# Tuning a nanobody against NADH-quinone reductase subunit F

The target is subunit F of the Na(+)-translocating NADH-quinone reductase, possibly a single domain of it. The site spans several strands, one face of a helix and the neighbouring loops.

Target sequence: MGEKLTKQELHNLAMNIVGKQLEADGYEFLGVNSKLKTDPQFVALKSKVLHFVIVRAVSYPQDAQAYDPVLMNVIKEHADKFEAKTYYAGVGLGHGSDYGKPVLKDEDYTLVYKGLQEIL

Starting nanobody: EVQLVESGGGVVQPGGSLRLSCAASGFTLSSYILYWYRQAAGIERELIARIFSKNELDYVDSVKGRFTISRDNSENTMYLQMNSLRAEDTGLYYCAKAELAEGGLVNDIWGQGTLVTVSS

Computed backbone of the complex, before any changes:
Amino acid sequence: MGEKLTKQELHNLAMNIVGKQLEADGYEFLGVNSKLKTDPQFVALKSKVLHFVIVRAVSYPQDAQAYDPVLMNVIKEHADKFEAKTYYAGVGLGHGSDYGKPVLKDEDYTLVYKGLQEIL
Amino acid sequence: EVQLVESGGGVVQPGGSLRLSCAASGFTLSSYILYWYRQAAGIERELIARIFSKNELDYVDSVKGRFTISRDNSENTMYLQMNSLRAEDTGLYYCAKAELAEGGLVNDIWGQGTLVTVSS
Repeated sequence: MGEKLTKQELHNLAMNIVGKQLEADGYEFLGVNSKLKTDPQFVALKSKVLHFVIVRAVSYPQDAQAYDPVLMNVIKEHADKFEAKTYYAGVGLGHGSDYGKPVLKDEDYTLVYKGLQEIL
Repeated sequence: EVQLVESGGGVVQPGGSLRLSCAASGFTLSSYILYWYRQAAGIERELIARIFSKNELDYVDSVKGRFTISRDNSENTMYLQMNSLRAEDTGLYYCAKAELAEGGLVNDIWGQGTLVTVSS
């Protein structure tokens, strides 16, 4: 059995997935924060809209699109003071063939990412 | 040592104009996102306009077309030109500097405010 990814490594993986999509979609990164337990992970600008993007690595097959509404609303209240919009980016990550096993370093893994969800 | 100082407020009749100034000392304005806020009596501060570090300008709908934000880097001063003033524009006007931080952005430097009164 290979070495399992740590919580920080899973977080970094999720951030890389979201960040590559944001870059491909033409976002300008103003801030990037990979520290666990701090949000947002990205402050990004596109078309004069500031985006606060909160990234979560979620163990597949749990629903990666389900977010903590209390936490996200707290972040949104702060973001509104800056005329910034708040987004959740849930990234489902799982072992490539066995959902009961952890994601392993340097091995294939299951990935589910369906884009940004705006917090209204 | 590090401060923002607003000036240019006063009493005007509806339809009148004012130009507010926000002078910075101890730091270079052009490096930051800068905001104009206003606060009417009994109401929370609201963002009205902002200028990004690359001179992109953004306004809330209620002032769009009437207010113009600008920056003079040689004077280290930001301006808010307010035209077609209405009674609802009455309030204390603040400028603020935004900084990247945990939580996304913070306003780390505020001015003291300059009062604008629109009345007949």

Both chains are numbered sequentially, without an antibody numbering scheme. Every structure and binding effect here is a computed, presumably reasonable guess rather than a measurement.

## CDR2 and the strands

We begin with S53R in CDR2, where the serine has no steady contact with the target. The variant is predicted to bind far better, and R53 is carried forward. The arginine lies against target L30 and takes over a salt bridge to target E28 from binder K54. Its length probably lets it supply both charge and nonpolar contact.

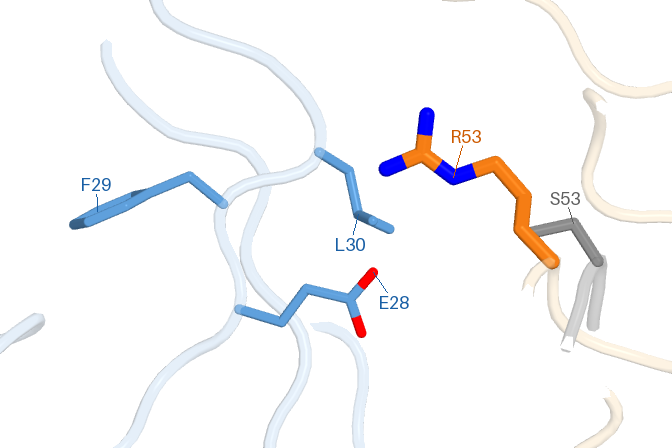
S53R beside target E28, F29 and L30, with the old side chain gray, the new one orange and target residues blue. In every panel, a dashed line is a polar contact in that particular model; a bond that most other predictions lack is treated as absent in the text.

Next come F52Q and K54Y. Binder F52 rests on target L45, K48 and L50, and K54 on target E28. The pair is a large predicted loss. Y54 still meets E28, but Q52 keeps only L45, suggesting that an amide covers this patch less well than a ring.

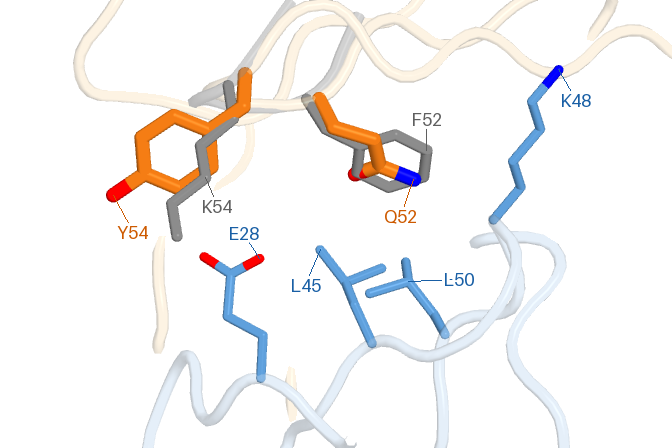
F52Q and K54Y with target E28, L45, K48 and L50.

## Around the helix

In CDR3, G103D replaces a glycine whose backbone hydrogen-bonds to that of target D39, while N107L changes a residue touching target F82. This variant comes out behind in the prediction. L107 still touches F82, and D103 bonds to target H78, but binder positions 102 and 103 both let go of D39. That may cost more than the new bonds return.

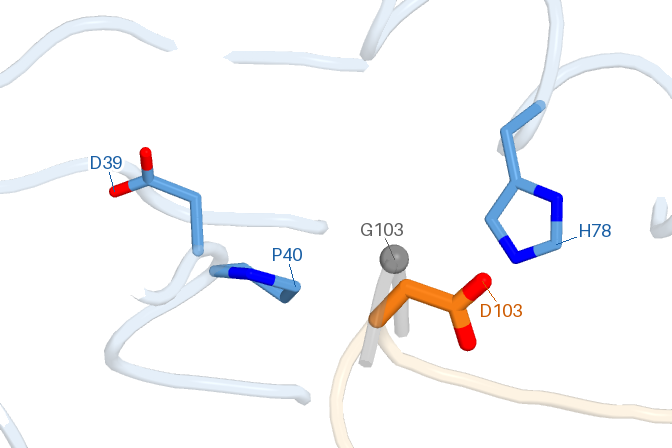
G103D with target D39, P40 and H78.

Y35I and N107W alter two residues lying against target F82, with the tyrosine also bonding to its backbone. The result is a much poorer predicted binder, with no reliable placement on the target. The lost hydroxyl or the bulky tryptophan could be responsible.

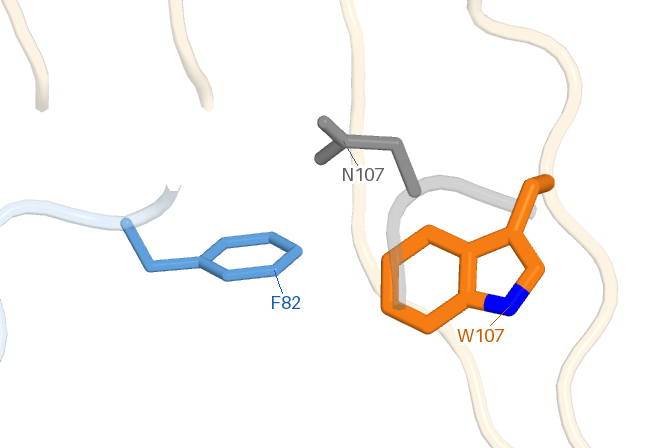
N107W laid onto the earlier design's pose, beside target F82.

## The strand surface and its flanking loops

N55G changes a residue with no steady target contact, and L100I one that covers target L30, G31 and V43. Together they are predicted to boost binding, and both join R53 in the best design so far. I100 has the same partners, and binder L47 now reaches target F82. Isoleucine may fit more snugly, or glycine may ease the CDR2 turn, but the contacts don't settle it.

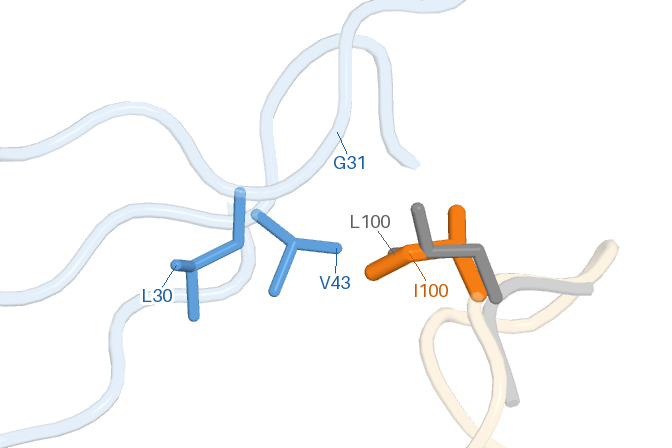
L100I with target L30, G31 and V43.

F52I and R53V replace the ring on target L45, K48 and L50 and the arginine engaging target E28, F29 and L30. Predicted binding is far worse. I52 reaches only L45, and V53 makes no steady contact, although binder K54 regains its salt bridge. These branched side chains are probably too short.

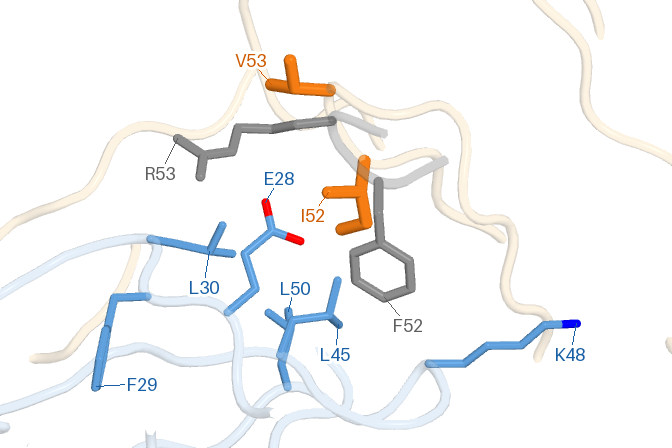
F52I and R53V with target E28, F29, L30, L45, K48 and L50.

L57T and G103L both alter residues that bond through their backbones, to target K48 and D39 respectively. This step is a predicted gain, and both substitutions are kept. The backbone bonds survive, and L103 now leans on target H78. That added packing is a plausible cause, though T57 may contribute.

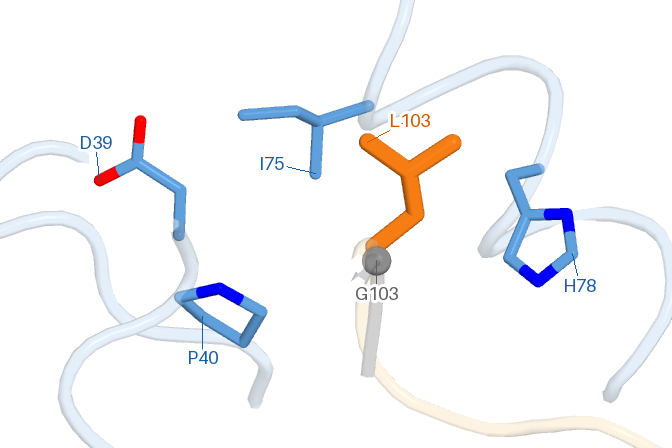
G103L with target D39, P40, I75 and H78.

## The aromatic patch and the nanobody core

Binder L105 sits against target F52 and F82, its backbone bonded to target H78. With L105R, the design is predicted to bind far worse. No dependable pose emerges, presumably because a long, charged side chain is hard to accommodate in this nonpolar spot.

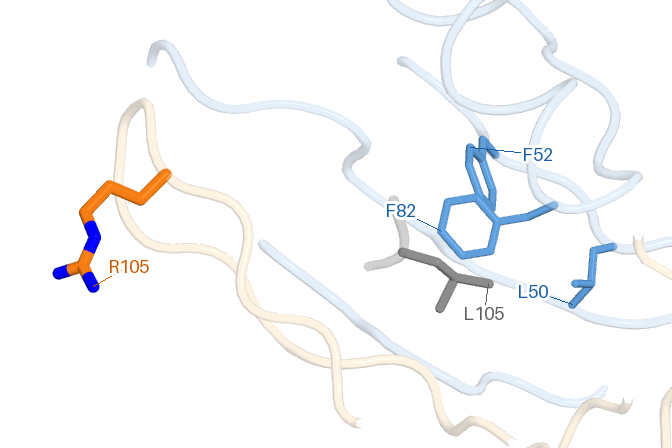
L105R laid onto the earlier design's pose, with target L50, F52 and F82.

L105S puts a small polar residue against the same two rings. It too is a large predicted loss, again without a trustworthy pose. Serine likely leaves empty the space that leucine fills.

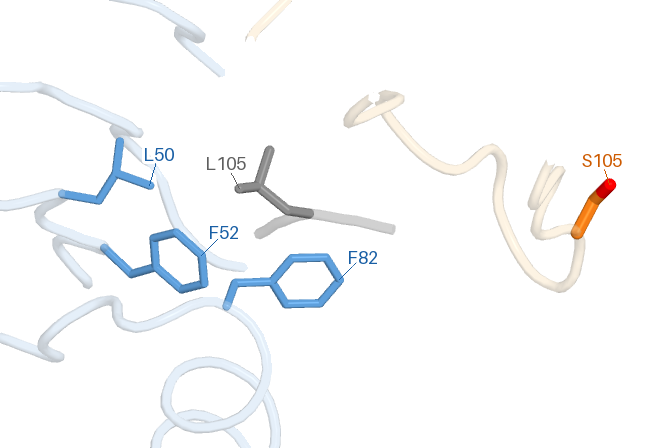
L105S laid onto the earlier design's pose, with target L50, F52 and F82.

L34M changes a CDR1 residue with no steady target contact. Predicted binding is essentially unchanged, so L34 stays. Methionine makes no steady contact either, and the position probably faces the nanobody's core.

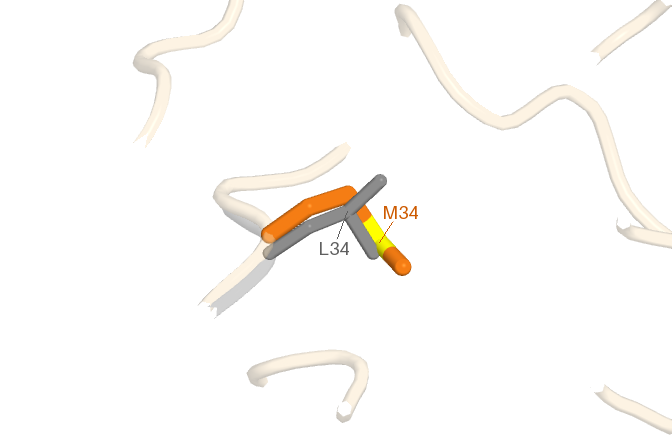
L34M, with no target residue close enough to draw.

L105I offers target F52 and F82 an isomer of the leucine they touch. It comes out far behind in the prediction. I105 keeps both rings and adds target V43, but nearby binder residues lose contacts: I100 with target G31, E102 with T38 and L103 with D39. Branching closer to the backbone seems to shift CDR3, so hydrophobicity alone appears insufficient.

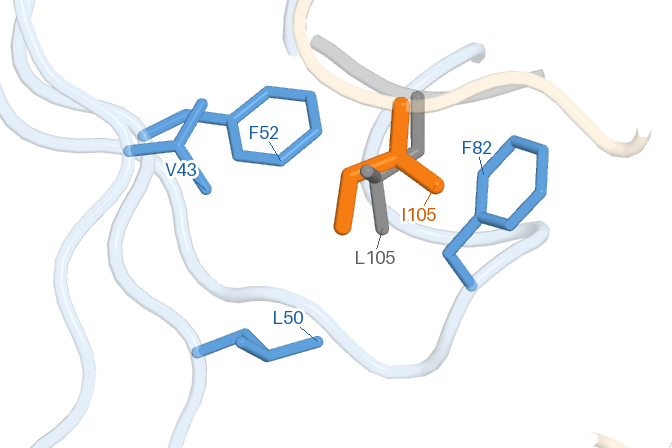
L105I with target V43, L50, F52 and F82.

## The polar rim

K54S removes the lysine lying against target E28, and T57L restores leucine where the backbone bonds to target K48. The pair is predicted to diminish binding sharply. The K48 bond persists, while S54 has no steady contact. Losing a positive charge near E28 may matter, but the effect can't be separated from the reversion at 57.

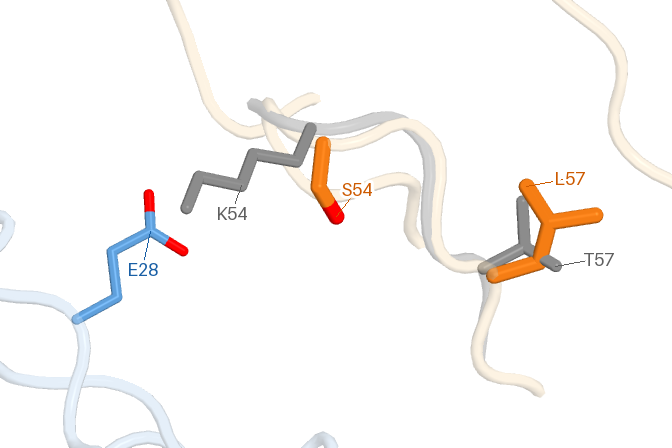
T57L and K54S with target E28.

Y35N and R50K involve the tyrosine on target F82 and the arginine that bonds to the backbone of target K48, F82 and E83. This is a much poorer predicted binder. N35 only grazes F82, and K50 retains just the F82 bond. Lysine preserves the charge, but its amine probably cannot bridge carbonyls as arginine's broad guanidinium group does.

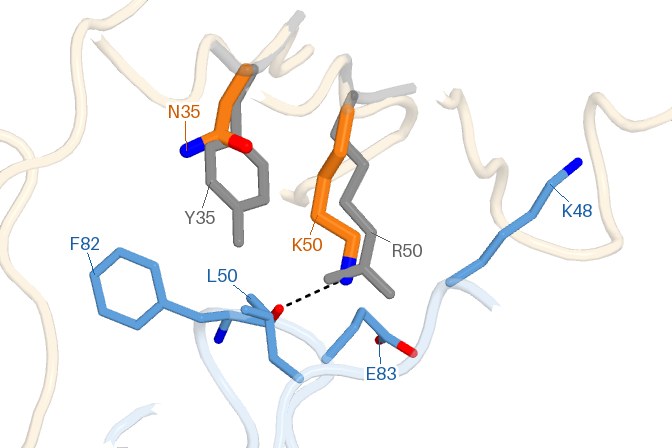
R50K and Y35N with target K48, L50, F82 and E83.

## CDR3 between loop, helix and strands

L103D replaces the leucine that touches target H78 and bonds to the backbone of target D39. The variant is predicted to bind worse. As in the earlier aspartate variant, D103 bonds to H78 and loses D39, while binder E102 gains a salt bridge to target K35. Binder N107 also leaves target F82. The new polar contacts seem to draw the loop out of a better arrangement.

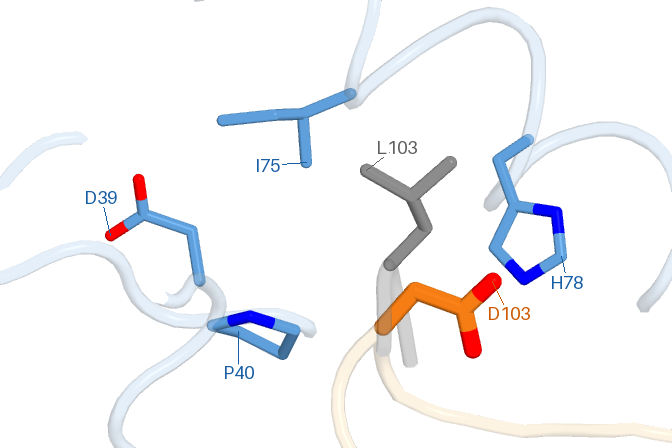
L103D with target D39, P40, I75 and H78.

G104S and L105M change a glycine that brushes target D39, P40, V43 and F52, along with the leucine on the aromatic patch. The predicted loss is large, and the complex has no convincing pose. There may be no room for a side chain at 104, or methionine may fit poorly at 105.

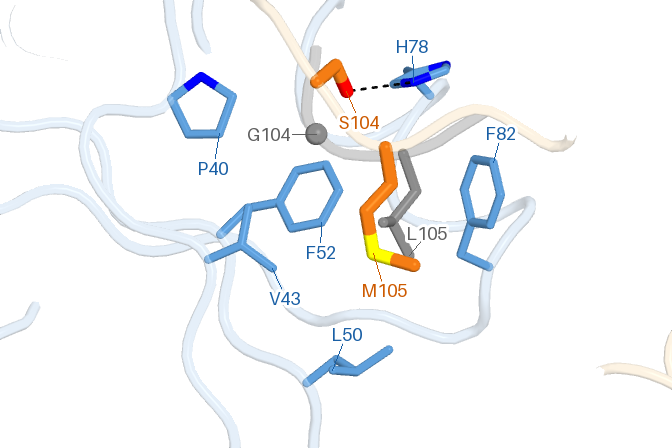
L105M and G104S with target P40, V43, L50, F52, H78 and F82.

R50L and G104D replace the arginine that holds the target backbone and that same glycine. The variant falls far behind in the prediction and cannot be placed reliably. Leucine's side chain cannot hydrogen-bond, and aspartate brings charge into a seemingly tight space, so either could be responsible.

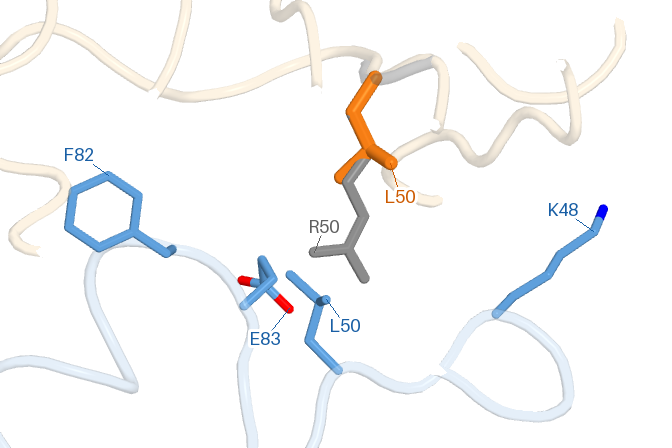
R50L laid onto the earlier design's pose, with target K48, L50, F82 and E83.

I100V trims the side chain covering target L30, G31 and V43. It is predicted to bind about as well as the best design so far, which keeps I100. Valine holds L30 and G31 but loses V43, suggesting that this contact matters little.

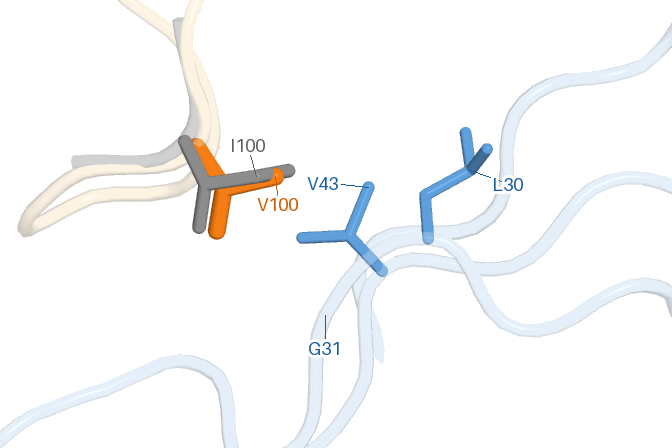
I100V with target L30, G31 and V43.

## The whole interface

The best design overall carries S53R, N55G, L57T, L100I and G103L. It is predicted to bind far better than the start, with a confidently modelled interface.

Final nanobody: EVQLVESGGGVVQPGGSLRLSCAASGFTLSSYILYWYRQAAGIERELIARIFRKGETDYVDSVKGRFTISRDNSENTMYLQMNSLRAEDTGLYYCAKAEIAELGLVNDIWGQGTLVTVSS

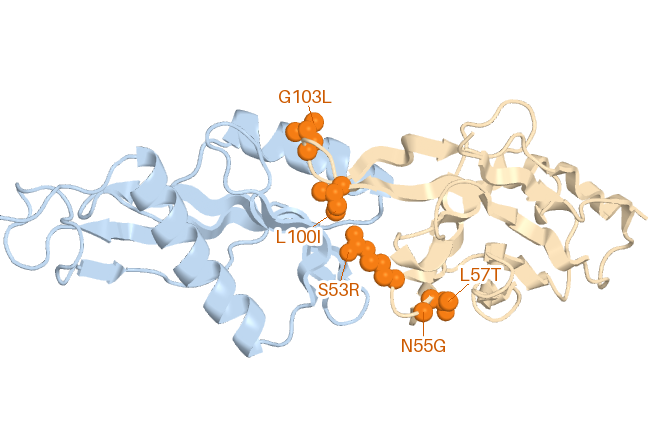
The final complex, with the target pale blue, the binder pale orange and side chains that differ from the start as orange spheres.

The predictions favor a binder that covers the target's nonpolar patches while bonding to its exposed backbone. In CDR3, that means leucine at 105 against target F52 and F82, isoleucine or valine at 100 over target L30, and probably glycine at 104. At 103 they favor leucine, which touches target H78 while preserving the backbone bond to D39.

In CDR2, arginine at 53 gives the clearest predicted gain, although in the final model it keeps its contact with target L30 without the E28 salt bridge. Paired substitutions also support, less directly, keeping the binder's aromatic F52 on the strands, K54 beside target E28, and Y35 and R50 as hydrogen-bond donors to the backbone around target F82.

The predictions argue against shortening those side chains, placing aspartate at 103, or giving position 105 a charged, small polar or beta-branched residue. Extra contacts appear to be a poor trade when CDR3 loses its hold on target D39.